The target is a T9SS type A sorting domain-containing protein from Flavobacteriaceae.

Target sequence, possibly a single domain of the protein: MFSVFPNPITSGKVYINTEFNVEKQIQVFDILGKQVMMQTLKGRELNVSSLRSGVYILKVMEDGKTATRKLIIN

Starting minibinder: DEEAKIIEKVANEELEKAKNIPKLSKKDALKGMKFAHRKLKEAGLSKEETEDGVIIAHMKFLDLYKKLKAQ

Predicted structure:
């Protein structure tokens, strides 16, 4: 079970909760499918302050499971 | 299943609206996502199912659009 909050993001930080909360691979794409971020996350907090306001696609992979979410940066 | 078929149909409809655009812009993509949201809601998906389905439909649409423009 994945949850992502806050969404919309207003402070440049978003928290990703997963069932196991172990090391995650994070990809962020713009709405044209261009990868704008890729990192390994060892906690829950993802810093997206480098991204312009807009709509993005978040992909999270943890323990062989993948989830996607719409990410809104204000 | 039924939800997956609805999402695929919506992705194809998004493609129909955009197939003649020579270079897809972010503004075009946003319009496509709004279209997909409306269509999934009209099809009876819950709020959560619609939000998830919009992303799935849009990613399918992007794949189809790229393949169409590759030739």
């Amino acid at each position: 079970m994945f949850s992502v909050f806050p969404n919309p993001i207003t402070s440049g930080k978003v928290y990703i909760n997963t069932e196991f909360n172990v090391e995650k691979q994070i990809q962020v794409f713009d709405i044209l499918g261009k990868q704008v971020m890729m990192q390994t996350l060892k906690g829950r907090e993802l810093n997206v302050s480098s991204l312009r306001s807009g709509v993005y696609i978040l992909k999270v992979m943890e323990d062989g499971k993948t989830a996607t979410r719409k990410l809104i940066i204000n | 299943d039924e939800e997956a078929k609805i999402i695929e149909k919506v992705a194809n409809e998004e493609l129909e609206k955009a197939k003649n655009i020579p270079k897809l812009s972010k503004k075009d993509a946003l319009k496509g996502m709004k279209f997909a949201h409306r269509k999934l809601k009209e099809a009876g998906l819950s709020k959560e199912e619609t939000e998830d389905g919009v992303i799935i439909a849009h990613m399918k649409f992007l794949d189809l659009y790229k393949k169409l423009k590759a030739q």

All structures and binding effects described here are computed predictions, and none has been measured.

Is S25F predicted to weaken binding? Yes, severely, so the starting design remains the running best. Binder S25 lies in a loop and only grazes target L32. With phenylalanine there, the binder cannot be placed reliably on the target. So slight a contact does not explain the loss, though the serine may help start helix 2, a job that a large aromatic side chain does poorly.

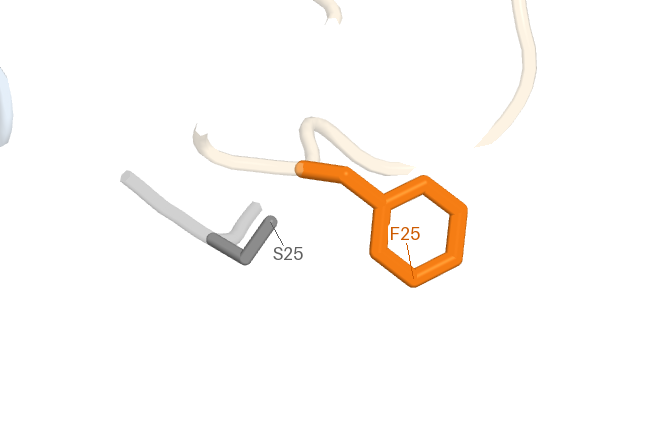
S25F, with the old side chain gray and the new one orange; target residues, blue in other close-ups, are too distant to be drawn. In every panel, a dashed line is a polar contact in that particular model; the text counts only contacts that most of the models share.

What happens to binding of the target when the binder carries H58L/M59F? Predicted binding deteriorates sharply, and the pair is dropped. In helix 3, H58 hydrogen-bonds to the backbone of target I31, while M59 rests against target I57. Leucine cannot make that bond, and phenylalanine is less adaptable than methionine. Either substitution could explain why the variant has no dependable binding mode.

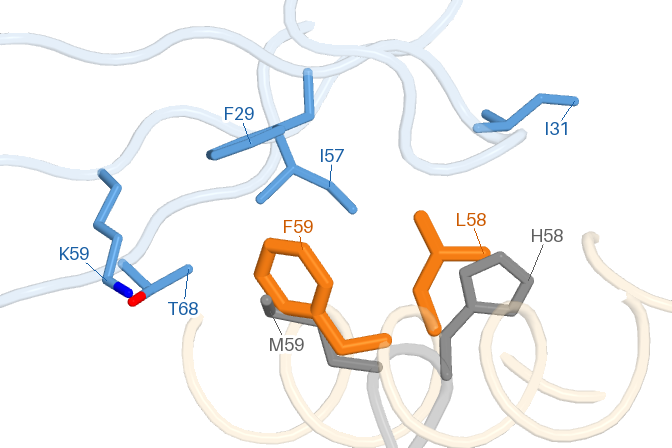
H58L/M59F with target F29, I31, I57, K59 and T68.

Is it true that L30A would leave binding unaffected? No, binding is predicted to drop steeply, so leucine stays. From helix 2, L30 touches target I31 and V55, linking a loop and a strand of the target. The alanine variant has no well-defined placement, probably because a methyl group is too short to cover this hydrophobic patch.

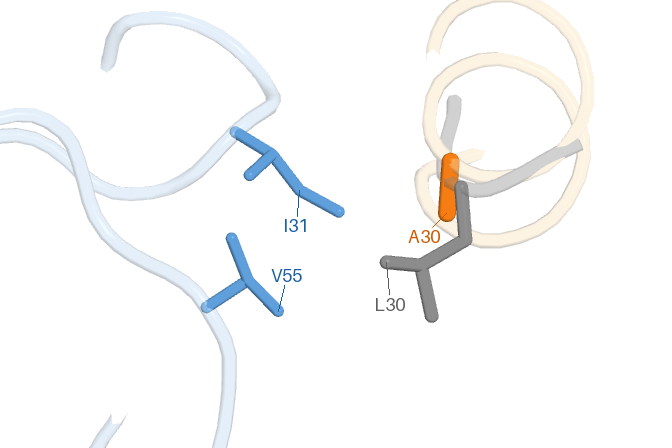
L30A laid onto the running best's pose, with target I31 and V55.

Could you tell me whether A29L/L30D loses or gains affinity relative to the running best? It loses a great deal of predicted affinity and is discarded. Both original helix 2 residues lie against target I31, and L30 also reaches target V55. No convincing complex emerges for the variant. Leucine may crowd the space that alanine occupies, and aspartate would bring a charge to a nonpolar surface, but their effects cannot be separated here.

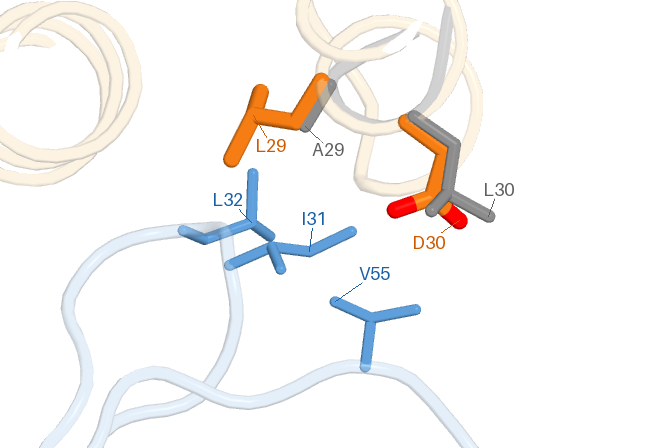
A29L/L30D laid onto the running best's pose, with target I31, L32 and V55.

Does N12K/M33I weaken binding? No, predicted binding looks about the same, and the running best is unchanged. Position 12, in helix 1, makes no lasting target contact as either asparagine or lysine. In helix 2, isoleucine at 33 leans on target I31 as methionine does. That hydrophobic contact survives in this pair, which does not establish that either substitution is harmless alone.

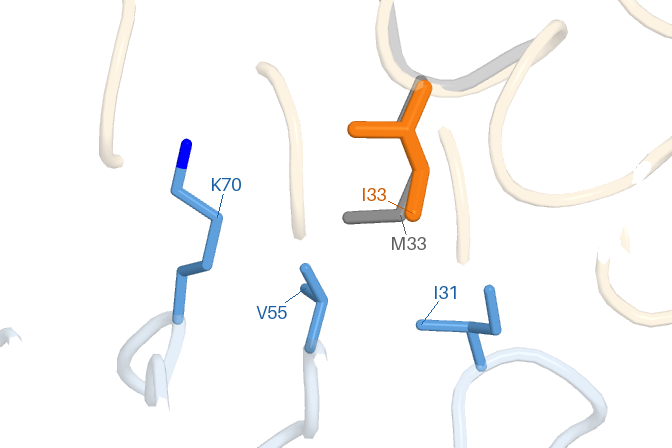
M33I with target I31, V55 and K70.

What happens to binding when the binder carries L24Y? It is predicted to stay roughly level, and the substitution is not adopted. Both leucine and tyrosine at this loop position lie against target L32, and in the variant binder M59 also touches target T68. The site appears to have room for an aromatic ring, although neither the ring nor the added contact brings a clear benefit.

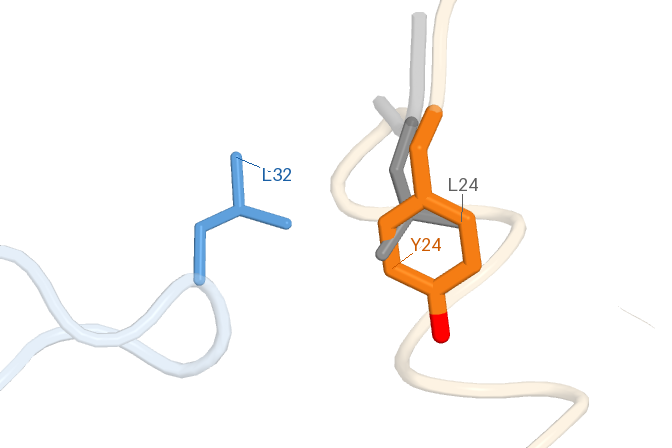
L24Y beside target L32.

Would M33I/I55A leave binding unaffected? No, computed binding falls far below that of the running best, which stands. M33 normally meets target I31, and I55 in helix 3 lies against target K70, but the variant's position is uncertain. Alanine would remove much of the nonpolar surface available to the lysine's long hydrocarbon stem. M33I may share the blame, however, since its earlier level result came with N12K.

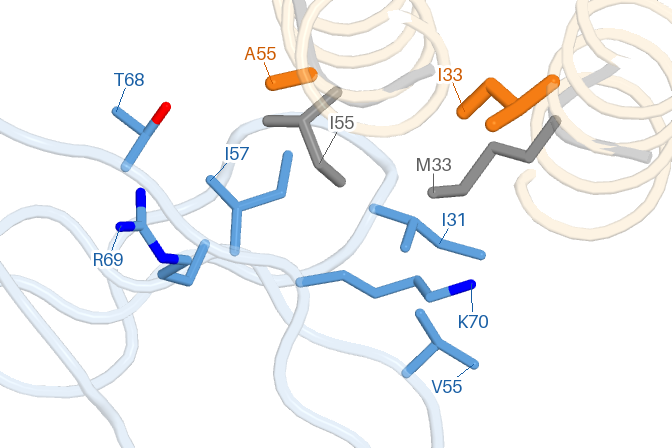
M33I/I55A laid onto the running best's pose, with target I31, V55, I57, T68, R69 and K70.

Does the I55M/L62F variant lose or gain affinity? It is predicted to lose heavily and is set aside. These helix 3 positions originally contact target K70 and L32, respectively. Both stay hydrophobic, yet no reliable docking results. Shape may therefore matter at one or both sites: methionine lacks the branching of isoleucine, and phenylalanine is broader and flatter than leucine.

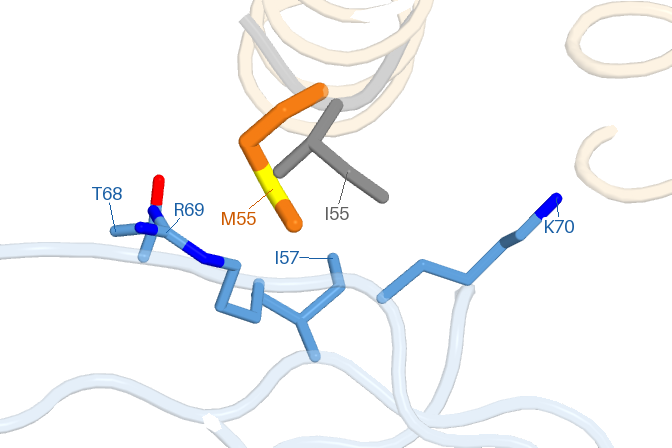
I55M laid onto the running best's pose, with target I57, T68, R69 and K70.

Does M33A weaken binding? Yes, the predicted loss is large, and methionine is retained. M33 reaches from helix 2 to target I31, whereas the alanine variant finds no settled arrangement with the target. As with L30A, the likely cost is a gap in the nonpolar covering around target I31.

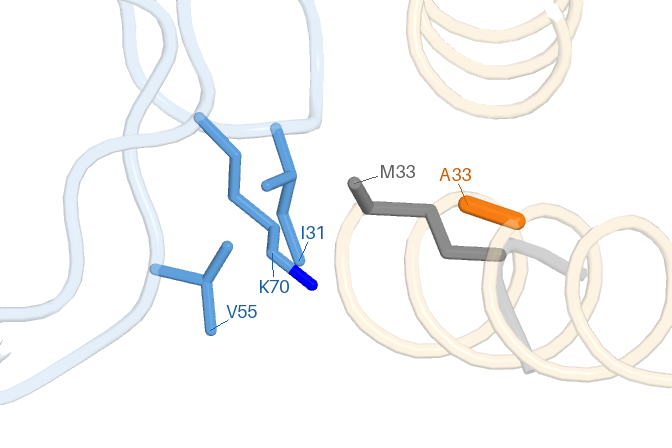
M33A laid onto the running best's pose, with target I31, V55 and K70.

How does binding respond to K26S/L62F? It is expected to deteriorate greatly, so neither substitution is kept. K26 in helix 2 runs along target D30, I31 and L32, and binder L62 also meets target L32. The variant cannot be positioned with confidence. Serine lacks the reach and charge of lysine, but L62F has now appeared in two poor variants and could itself be responsible.

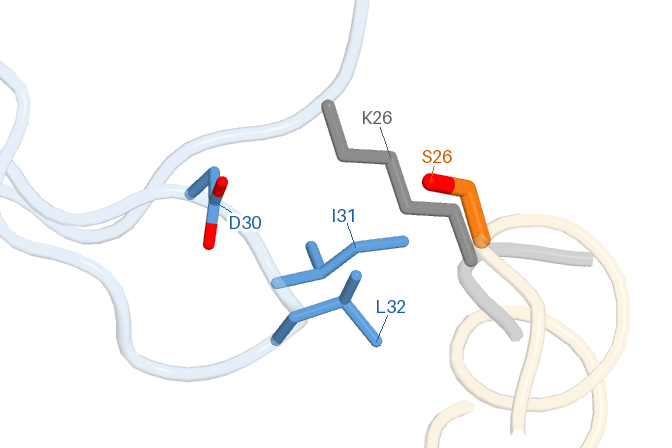
K26S with target D30, I31 and L32.

Is it true that D1S/D52E would leave binding unaffected? No, predicted binding rises, and this variant becomes the running best. Position 1 has no persistent target contact before or after. In helix 3, D52 brushes target R69, while E52 brushes target T68. Elsewhere, binder H58 gains packing against target I31. The longer glutamate may let the helix sit more favorably, but the contact changes are modest, and neither substitution can be credited alone.

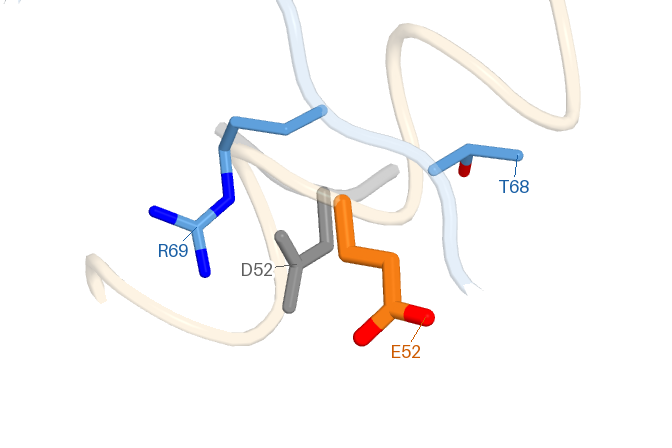
D52E with target T68 and R69.

Could you tell me whether M33I loses or gains affinity relative to this running best? It loses much of its predicted affinity, so M33 stays. Methionine contacts target I31, and with isoleucine the complex is no longer well defined. The contacts do not explain the contrast with N12K/M33I. Tolerance of the shorter, branched side chain may depend on the rest of the binder, which here lacks N12K and carries D1S/D52E.

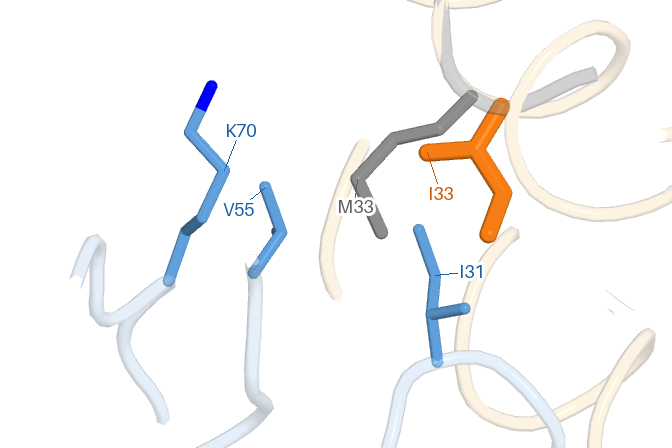
M33I laid onto the running best's pose, with target I31, V55 and K70.

Does A29E weaken binding? Yes, modelled binding is far weaker, and alanine is kept. A29 presents its methyl group to target I31, while the glutamate variant has no trustworthy placement. A larger, charged side chain probably fits badly against this nonpolar residue. A preference for small size would also agree with the A29L/L30D result.

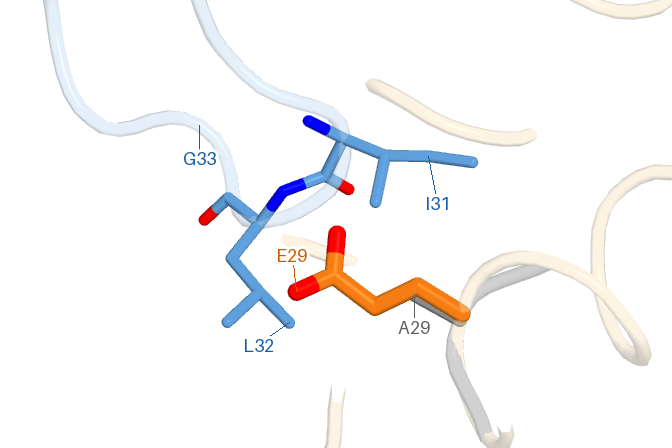
A29E laid onto the running best's pose, with target I31, L32 and G33.

What happens to binding when the binder carries L62Y? Predicted binding becomes much worse, and leucine remains. Tyrosine preserves the contact with target L32, adds a hydrogen bond to its backbone and reaches target G33. Meanwhile, binder H58 loses its packing against target I31. The larger ring may nudge helix 3 out of its close fit with the target loop, at a cost that the new contacts do not repay.

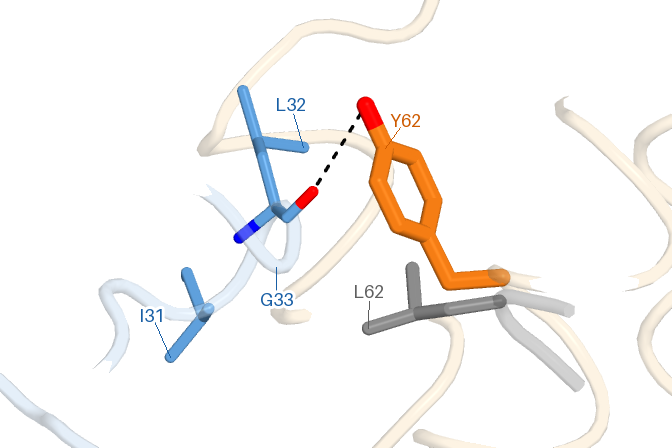
L62Y with target I31, L32 and G33.

Would L62R/K66P leave binding unaffected? No, a steep drop is predicted, and the pair is rejected. L62 sits against target L32, which binder K66 only skims, and the variant yields no clear bound arrangement. Arginine puts a charge at a hydrophobic contact, while proline removes a backbone hydrogen-bond donor and may distort helix 3. Either could be enough.

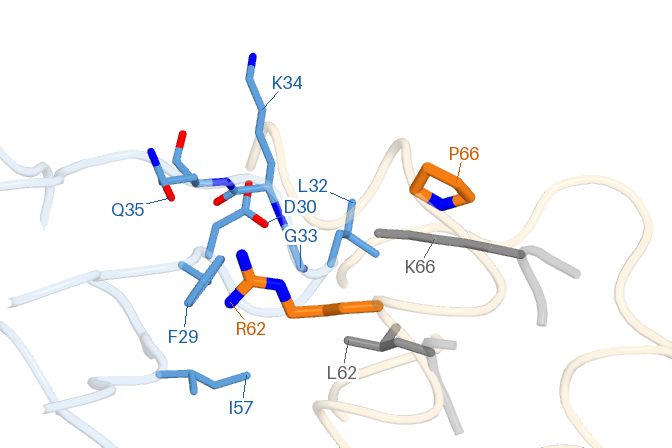
L62R/K66P laid onto the running best's pose, with target F29, D30, L32, G33, K34, Q35 and I57.

Does S25A/L62R lose or gain affinity against the running best? Its computed affinity is far lower, and it is not carried forward. Both original residues meet target L32, S25 only faintly, and the variant's docking is unresolved. Every variant that replaces L62 has fared badly, suggesting that leucine suits this spot, although the loss of the serine hydroxyl may contribute too.

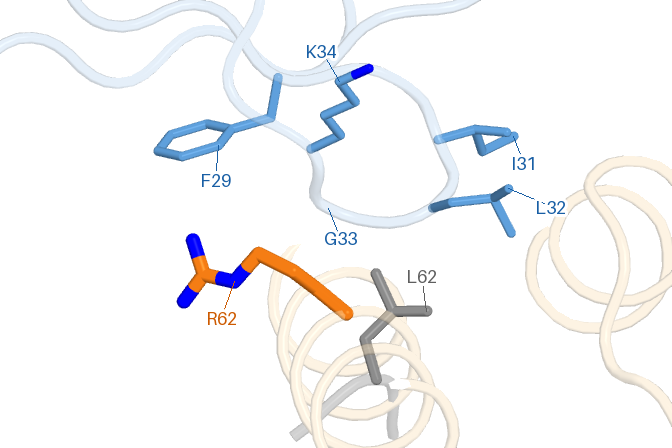
L62R laid onto the running best's pose, with target F29, I31, L32, G33 and K34.

Does T50I weaken binding? No, it is predicted to strengthen it, and it joins D1S/D52E in the running best. Neither threonine nor isoleucine at this helix 3 position keeps steady contact with the target, but nearby E52 now settles against target T68. The benefit is presumably indirect. Isoleucine generally suits a helix better than threonine and may steady the segment facing the target strand.

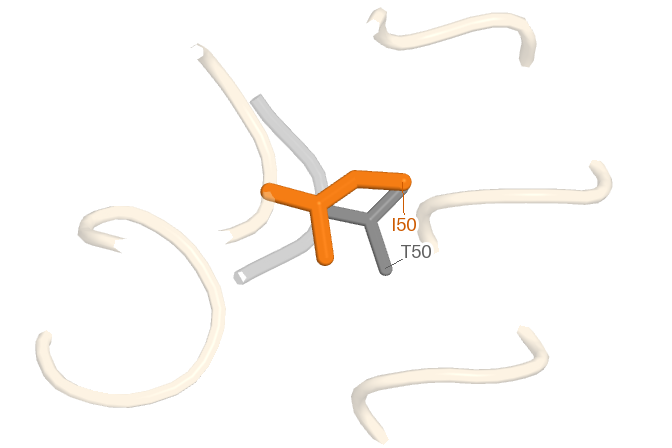
T50I, with no target residue near enough to be drawn.

What happens to binding when the binder carries K26E/I55Y? It is predicted to deteriorate severely, so the running best stands. K26 lies along target D30, I31 and L32 and now forms a salt bridge with D30, while I55 nestles among target I57, T68, R69 and K70. The variant has no credible placement. Glutamate would turn that attraction into repulsion, and tyrosine may be too bulky for the strand surface, but the share of each is unknown.

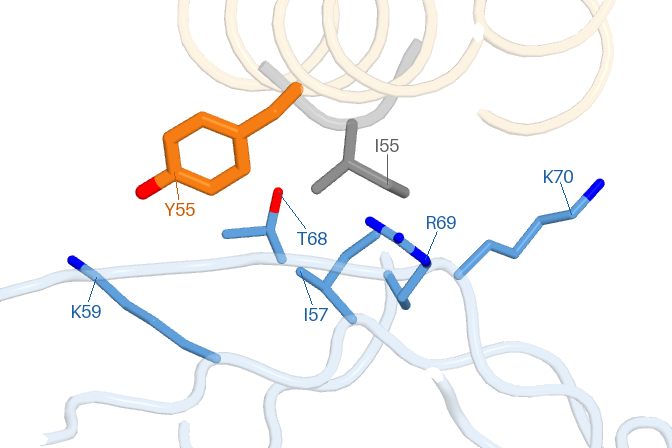
I55Y with target I57, K59, T68, R69 and K70.

The best design overall carries D1S/T50I/D52E. It is predicted to bind far better than the starting design, and its interface is modelled with confidence.

Final sequence: SEEAKIIEKVANEELEKAKNIPKLSKKDALKGMKFAHRKLKEAGLSKEEIEEGVIIAHMKFLDLYKKLKAQ

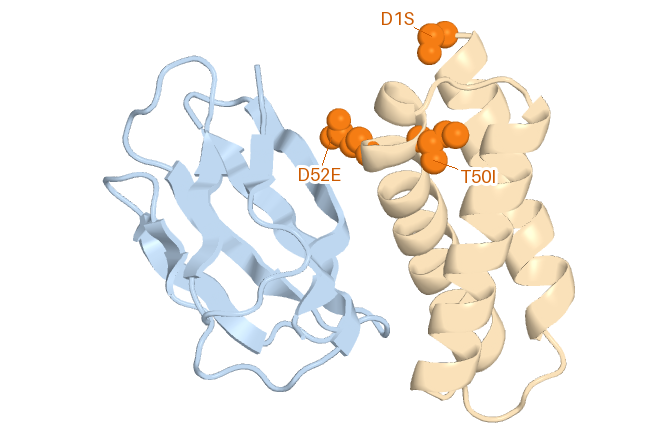
The final complex, with the target pale blue, the binder pale orange and the side chains of D1S/T50I/D52E as orange spheres.

The predictions favor a binder that surrounds the target's I31 and L32 loop with closely fitting nonpolar side chains. Small A29 and long, flexible M33 meet target I31, L30 covers neighboring target V55, and L24 and L62 meet target L32, with tyrosine also tolerated at 24. Two polar interactions accompany this packing: positively charged K26 pairs with target D30, and H58 hydrogen-bonds to the backbone of target I31.

Along the target's strands, the predictions favor hydrophobic I55 and M59 against target I57, with I55 also spanning target T68 to K70. Acidic E51 and E52 form salt bridges with target R69, and E52 hydrogen-bonds to the backbone of target T68, perhaps aided indirectly by I50. The preferences at binder positions 26, 52, 55, 58 and 59 rest on contacts and paired substitutions, and that at 51 on contacts alone.

Within the binder, the predictions argue against trimming L30 or M33 to alanine, adding charge at the nonpolar contacts, or placing large rings at 25 or 62. Even a conservative exchange such as M33I can be costly, so a replacement should match the shape of its site as well as its hydrophobic character.